# Stepwise mutation of a nanobody against thiamine-phosphate synthase

The target was thiamine-phosphate synthase from Eubacteriales: MNKKLYIVTNRKLVKNKNMIDILKGSILGGADAIILREKDLTYRQLVPIAEKIKKITDSNNIPLIINNNIETALKIDAKGFHTGYQDYMNSNLKLKCTVGVSVHNTLEAINAQKKGADYLLAGHIFKTDCKKGLKGRGISFLKEILNNVSIPVIAIGGITEANIDTVLETNVRGAAVMSLVMASDDPFTTTYNLKKHFKK

The starting nanobody (numbered sequentially along the chain, as is the target) was: QVQLVESGGGLVQPGGSLRLSCAASRSLSLFSYMGWYRQAPGKERESVASHYSDGSTKYADSVKGRFTISRDNAKNTVYLQMNSLKPEDTAVYYCTTEDRWTGGISWGQGTQVTVSS

Structure prediction before any mutation:
């Protein structure tokens, strides 16, 4: 069974390249999905970016998932839509695409599944402070969620090449990364090296 | 979540035919495959036929040559044409899908097929 690597955007983390080139490199390196997450952009600002990315993701037969901006998701006929737990639970979404929900505890995971979520983004597995969450405290939390839901779970938060094996040893469907790829000088190699851990 | 609605089941005599339909609430392009499973009373659910996104199909040995799976992308529907039905084909037939990107598995509620004199 092939586990999936999701790339979450944040254009503000991009250093010496533009975000489109980062995403092209990451897709060539083996990214399986793109979540377009640019929280400060309006519909009119986001649509042109989404259209550019969609051309690339369509050409590579992977989904473009739009975070929160439902008007953009509808305009471009996105393959997926992603939102946070509170927004999801307070909404009456009637979308024809795949819907993902960010969750931070087991109760949220159960409730999001019950309301109809198609997959969950569970975080923060590792903290990004100076201690690095390499002890695996978030792994027990991740396992608790996995034991209480039947829909796919994607792990997110502080995941790196050094710790990703502990995540992939669980029953997760995959992992998501943001800054590791967005801030990379070589997104192809960064993504390729991560994907080597996603055997089978 | 994907909703799958099966129809076309019923009572038929041995040697007869039925056509099952499974309508999906989403475009079939979202799935890596759609397929049919069946479960007879007191038995495990078993694979019957699968239609993959690349157009290929697979069948259980017990139904080869008698059952044909097909799809209509415009209607988001998968069909199971069942010919030369036998009493051993009596079961609840379930439609199933796998989301291409998430790997999520969805099941229909099932439709009863009964083959008896």

Every structure and binding outcome described here comes from computation, and none from experiment.

## 1. L30Y/G103E/G104R

Carrying L30Y/G103E/G104R, the nanobody was predicted to bind more weakly than the starting design, which remained the current lead. The mutations put an aromatic ring in CDR1 and replaced two flexible CDR3 glycines with charged residues. Neither sequence adopted a reliable position on the target, so no contacts could explain the difference.

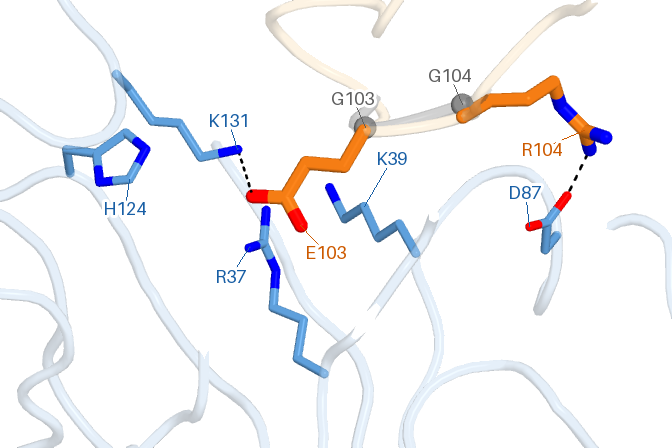
G103E/G104R near target R37, K39, D87, H124 and K131, with the old binder laid onto the new pose, old side chains in gray, new ones in orange and target residues in blue. Here and below, any dashes link polar atoms that lie close in one sampled model; some don't hold up in repeat predictions, and the text doesn't count them.

## 2. W101R

W101R was likely a setback and was not kept. It exchanged a large aromatic side chain in CDR3 for a flexible, positively charged one. The binding mode stayed unresolved, leaving the cause of the decline unknown.

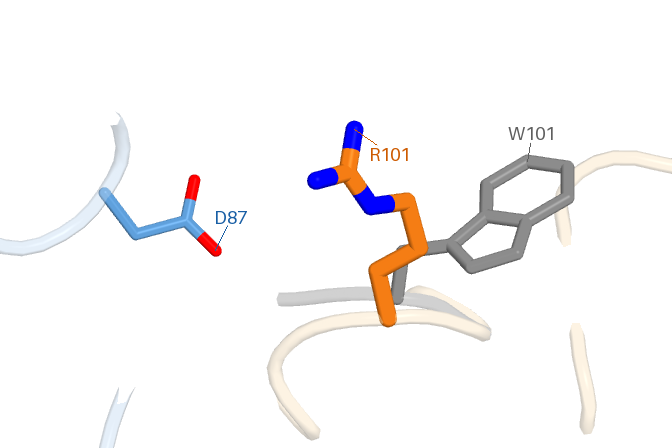
W101R beside target D87, with the old binder laid onto the new pose.

## 3. R26S/R100Q

Following R26S/R100Q, predicted binding to the target was reduced, and the current lead stood. The pair removed a positive charge from both CDR1 and CDR3. Without a dependable model of the complex, neither arginine could be assigned a partner on the target.

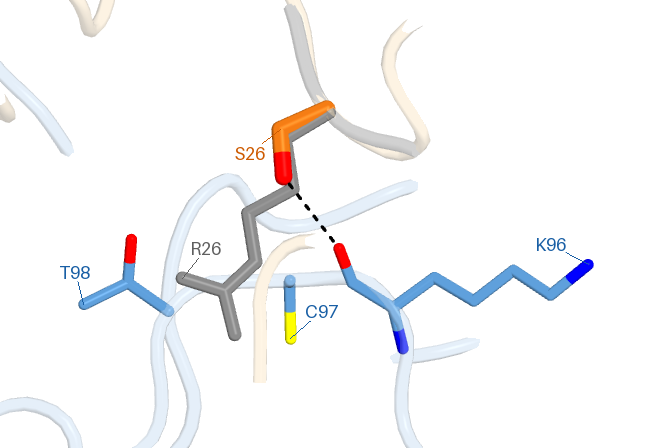
R26S near target K96, C97 and T98, with the old binder laid onto the new pose.

## 4. W101Y

With W101Y, the nanobody was probably a weaker binder than the current lead, and the mutation was dropped. Tyrosine kept this CDR3 position aromatic, with a smaller ring and a polar hydroxyl, but the placement of the nanobody remained uncertain.

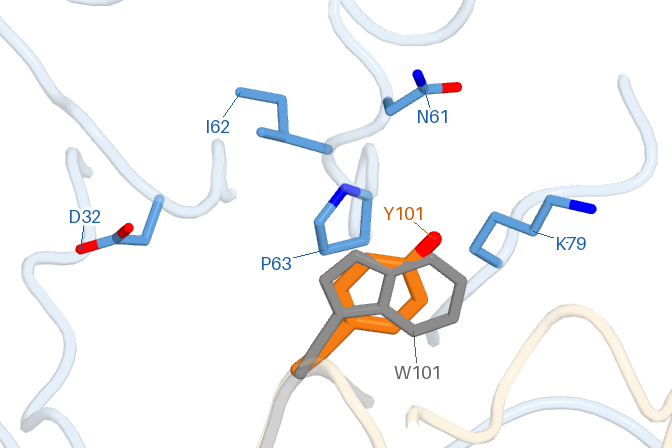
W101Y with target D32, N61, I62, P63 and K79.

## 5. R26P/T102R/G103L

R26P/T102R/G103L was likely a step backward and was discarded. Proline restricted the CDR1 backbone, while arginine and leucine added charge and bulk to CDR3. No trustworthy interface emerged against which to judge them.

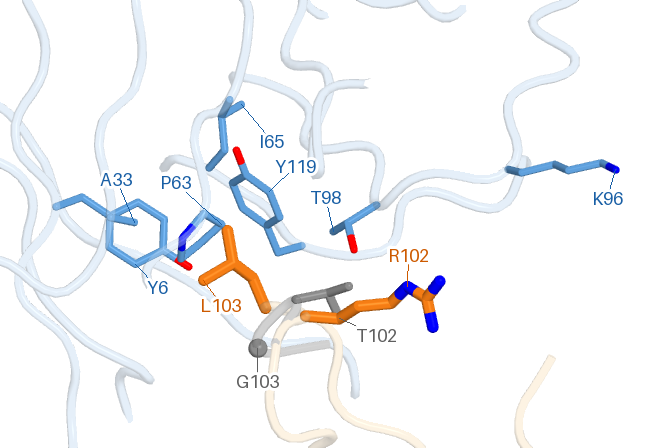
T102R/G103L near target Y6, P63, I65, T98 and Y119, with the old binder laid onto the new pose.

## 6. S29W/R100E/T102I

After S29W/R100E/T102I, modelled binding fell, so the starting design was retained. The set enlarged a small CDR1 residue and, in CDR3, reversed a charge and removed a hydroxyl. The nanobody again lacked a well-defined docking site.

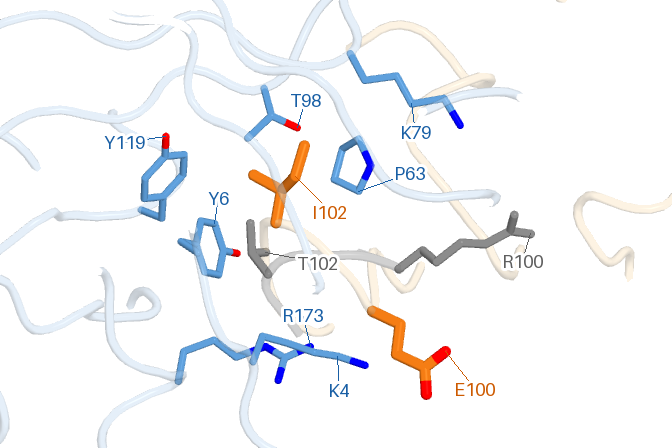
R100E/T102I with target K4, Y6, P63, K79, T98, Y119 and R173.

## 7. S29G/L30V/G104P

Bearing S29G/L30V/G104P, the nanobody was expected to bind less well than the current lead, which was unchanged. Two CDR1 side chains were trimmed and the CDR3 backbone was stiffened. The modelled complex was too uncertain to show which change mattered.

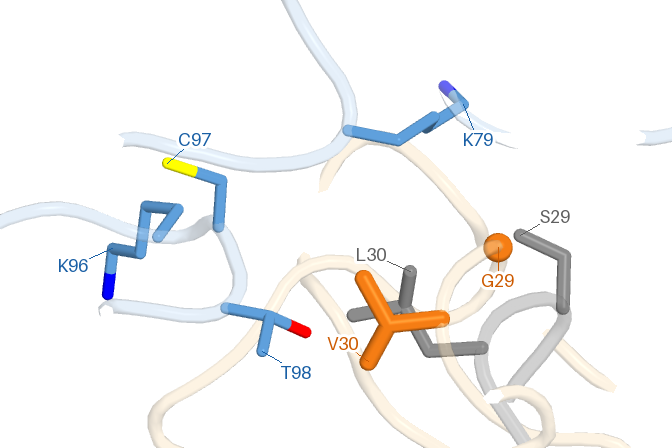
S29G/L30V near target K79, K96, C97 and T98.

## 8. T102P/G104M

T102P/G104M was likely an improvement, and this variant became the current lead. For the first time the nanobody took up a credible position on the target. In its CDR3, P102 rested against target T98, Y119 and P152, while M104 lay against target I151 and P152.

Both new side chains are nonpolar and suited this largely hydrophobic surface. Proline may also have steadied the loop, and methionine offered a flexible chain where glycine had none. Because the mutations arrived together, this step could not divide the credit between them.

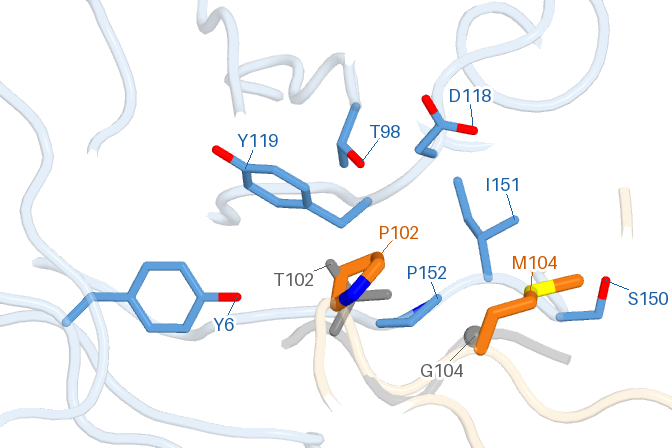
T102P/G104M with target T98, Y119, S150, I151 and P152.

## 9. L30M/D99L/W101F

Following L30M/D99L/W101F, predicted binding was greatly enhanced, and all three mutations were carried forward. In CDR1, M30 reached target C97, whereas L30 had made no persistent contact. In CDR3, D99 had likewise lacked a partner, and L99 only grazed target T98 and D118. Removing the aspartate may nevertheless have relieved repulsion from the acidic D118.

The binder's W101 had formed a hydrogen bond to target Y6 and lain against P63, I65, K79, G80, T98 and Y119. F101 gave up that bond but fitted against Y6, P63, I65, T98 and Y119, and its backbone hydrogen-bonded to T98. Elsewhere, the binder's framework residue Q1 gained contact with target G116 and hydrogen bonds to the backbone of Q113 and A117. A salt bridge between binder E98 and target R173 was lost, evidently a tolerable cost in this combination.

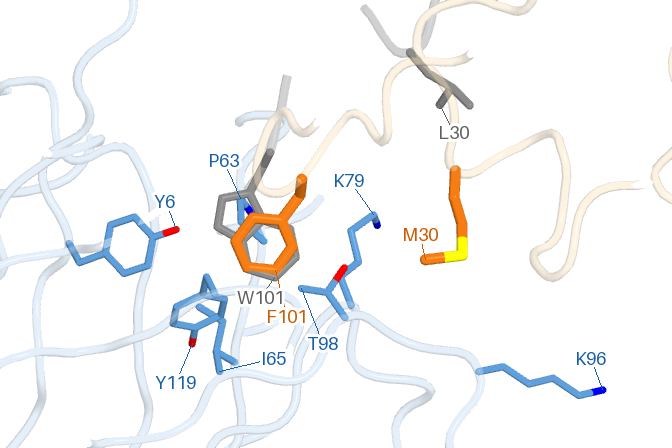
L30M/W101F with target Y6, P63, I65, K79, K96, T98 and Y119.

## 10. L99I/G103S

Carrying L99I/G103S, the nanobody was probably a much weaker binder than the current lead, and the pair was rejected. In CDR3, I99 still brushed target T98 but no longer reached D118. S103 kept the backbone hydrogen bond that glycine had made to target R173.

The wider changes were at other positions. Binder Q1 lost its hold on target G116 and A117, and F101 parted from target Y6. New contacts from binder R26 to the target C97 backbone and from M30 to target K96 apparently did not compensate. Either the β-branching of isoleucine or the loss of glycine's flexibility could have shifted CDR3, but the two were not tested separately.

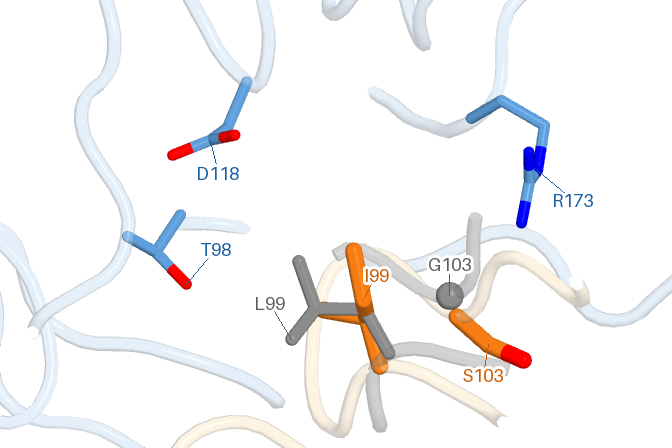
L99I/G103S with target T98, D118 and R173.

## 11. F101W

F101W was likely a major setback, so phenylalanine stayed. Restoring tryptophan to CDR3 recovered the hydrogen bond to target Y6 and added contact with A33 and G80, while Y6, P63, I65, T98 and Y119 remained against the ring. However, the backbone hydrogen bond from position 101 to target T98 disappeared, as did one from the neighbouring P102 backbone to target R173.

The larger ring probably displaced the loop enough to break these main-chain bonds, so touching more of the target brought no predicted advantage. As a single reversion, this step also suggested that W101F had contributed substantially to step 9.

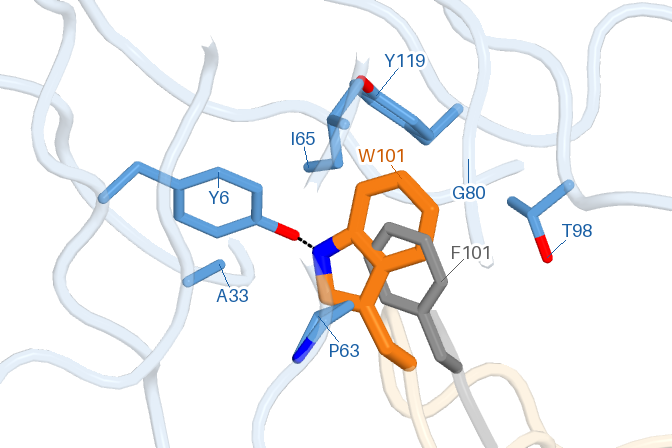
F101W with target Y6, A33, P63, I65, G80, T98 and Y119.

## 12. M104R

After M104R, computed binding dropped sharply, and the current lead was kept. The CDR3 methionine had covered target I151 and P152, but with arginine in its place the whole nanobody lost its well-defined position. A charged guanidinium group is presumably a poor partner for these nonpolar side chains. This single change supported an anchoring role for M104, although it did not separate the loss of methionine from the cost of adding a charge.

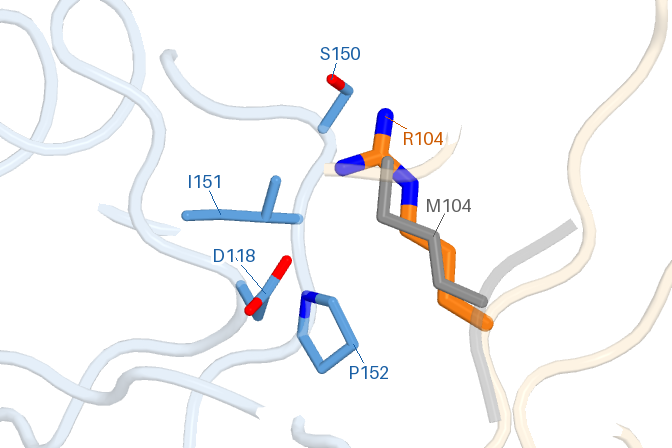
M104R with target D118, S150, I151 and P152.

## 13. R26K

With R26K, the nanobody was predicted to bind about as well as the current lead, and the mutation was not adopted. The CDR1 arginine had formed a salt bridge with target D118. Lysine preserved it, and also lay along target K96 and C97 and hydrogen-bonded to the C97 backbone. Nearby, binder S27 gained a main-chain hydrogen bond with target K96, and M30 met target K79.

These additions yielded no clear net benefit. The simplest reading was that the positive charge facing D118 mattered most here, and that either basic residue could supply it.

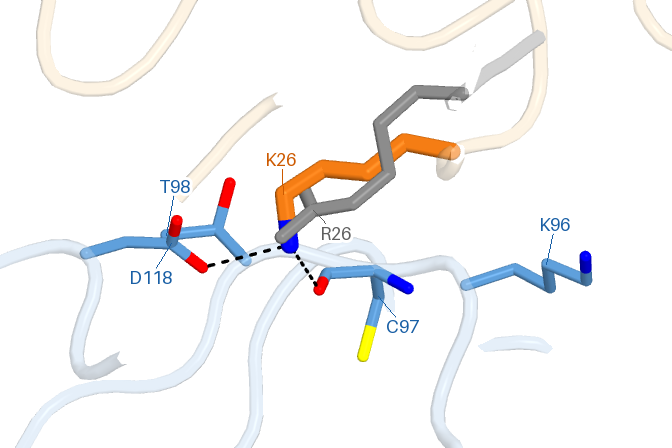
R26K with target K96, C97, T98 and D118.

## 14. F31L

F31L was likely a gain, and the variant became the current lead. Neither phenylalanine nor leucine at this CDR1 position made lasting contact with the target, so the effect appeared to be indirect. Binder R26 acquired hydrogen bonds to the backbone of target K96 and C97, and L99 settled more firmly against target D118.

The smaller side chain may have let CDR1 and the adjacent CDR3 seat more closely. That explanation remained tentative, since similar contacts from position 26 had brought no predicted benefit in step 13.

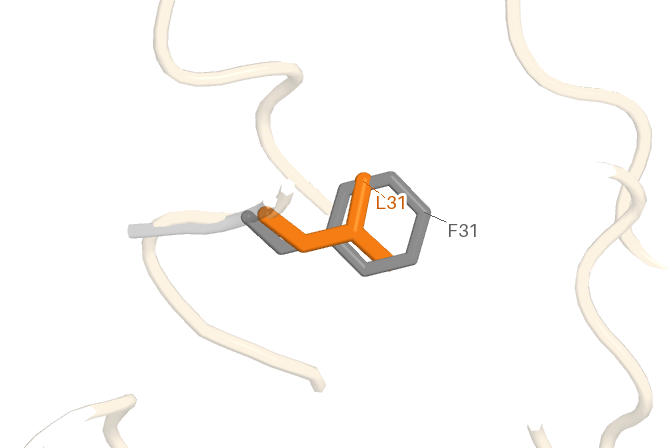
F31L, with no target residue close enough to be drawn.

## 15. M30L

Following M30L, modelled binding was diminished, and methionine was retained. In CDR1, M30 had lain against target K96 and C97, whereas leucine made only glancing contact with K96. The longer, unbranched methionine probably reached this target loop more easily. Leucine had also failed to engage the target before step 9, which agreed with this reading.

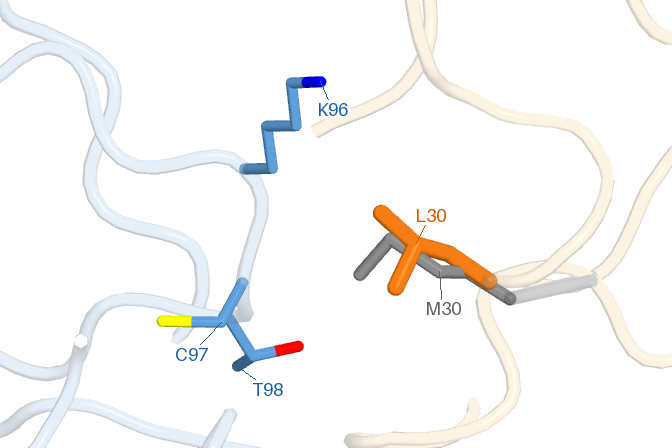
M30L with target K96, C97 and T98.

## The best design and what the target favored

The best design was the product of step 14, carrying L30M/F31L/D99L/W101F/T102P/G104M. It was predicted to bind far better than the starting nanobody, although its modelled interface was only moderately certain.

Its sequence was: QVQLVESGGGLVQPGGSLRLSCAASRSLSMLSYMGWYRQAPGKERESVASHYSDGSTKYADSVKGRFTISRDNAKNTVYLQMNSLKPEDTAVYYCTTELRFPGMISWGQGTQVTVSS

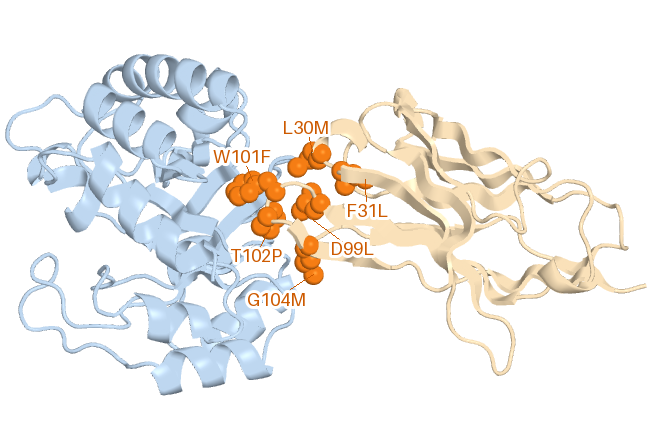
The whole final complex, with the target in pale blue, the binder in pale orange and the side chains that differ from the start as orange spheres.

The predictions favored a nonpolar CDR3 secured by backbone hydrogen bonds. Binder position 101 was best served by phenylalanine, which sat against target Y6, P63, I65, K79 and T98 while its backbone bonded to T98. P102 lay against target D118, Y119 and P152 and made a backbone bond to R173. Methionine at 104 covered target I151 and P152, and leucine at 99 rested against D118.

Around this core, the predictions favored arginine or lysine at binder position 26 to pair with target D118, methionine at 30 to reach target K96 and C97, and leucine over phenylalanine at 31, outside the interface. The unmutated framework residue Q1 also took part, hydrogen-bonding to target Q113, A117 and D118 and touching G116 and I151.

The changes most strongly disfavored in the modelled interface were tryptophan at binder position 101, arginine at 104 and the L99I/G103S pair, with a smaller penalty for leucine at 30. Overall, the predictions favored side chains that fitted the hydrophobic surface and left the CDR3 backbone bonds intact over those that simply touched more of the target.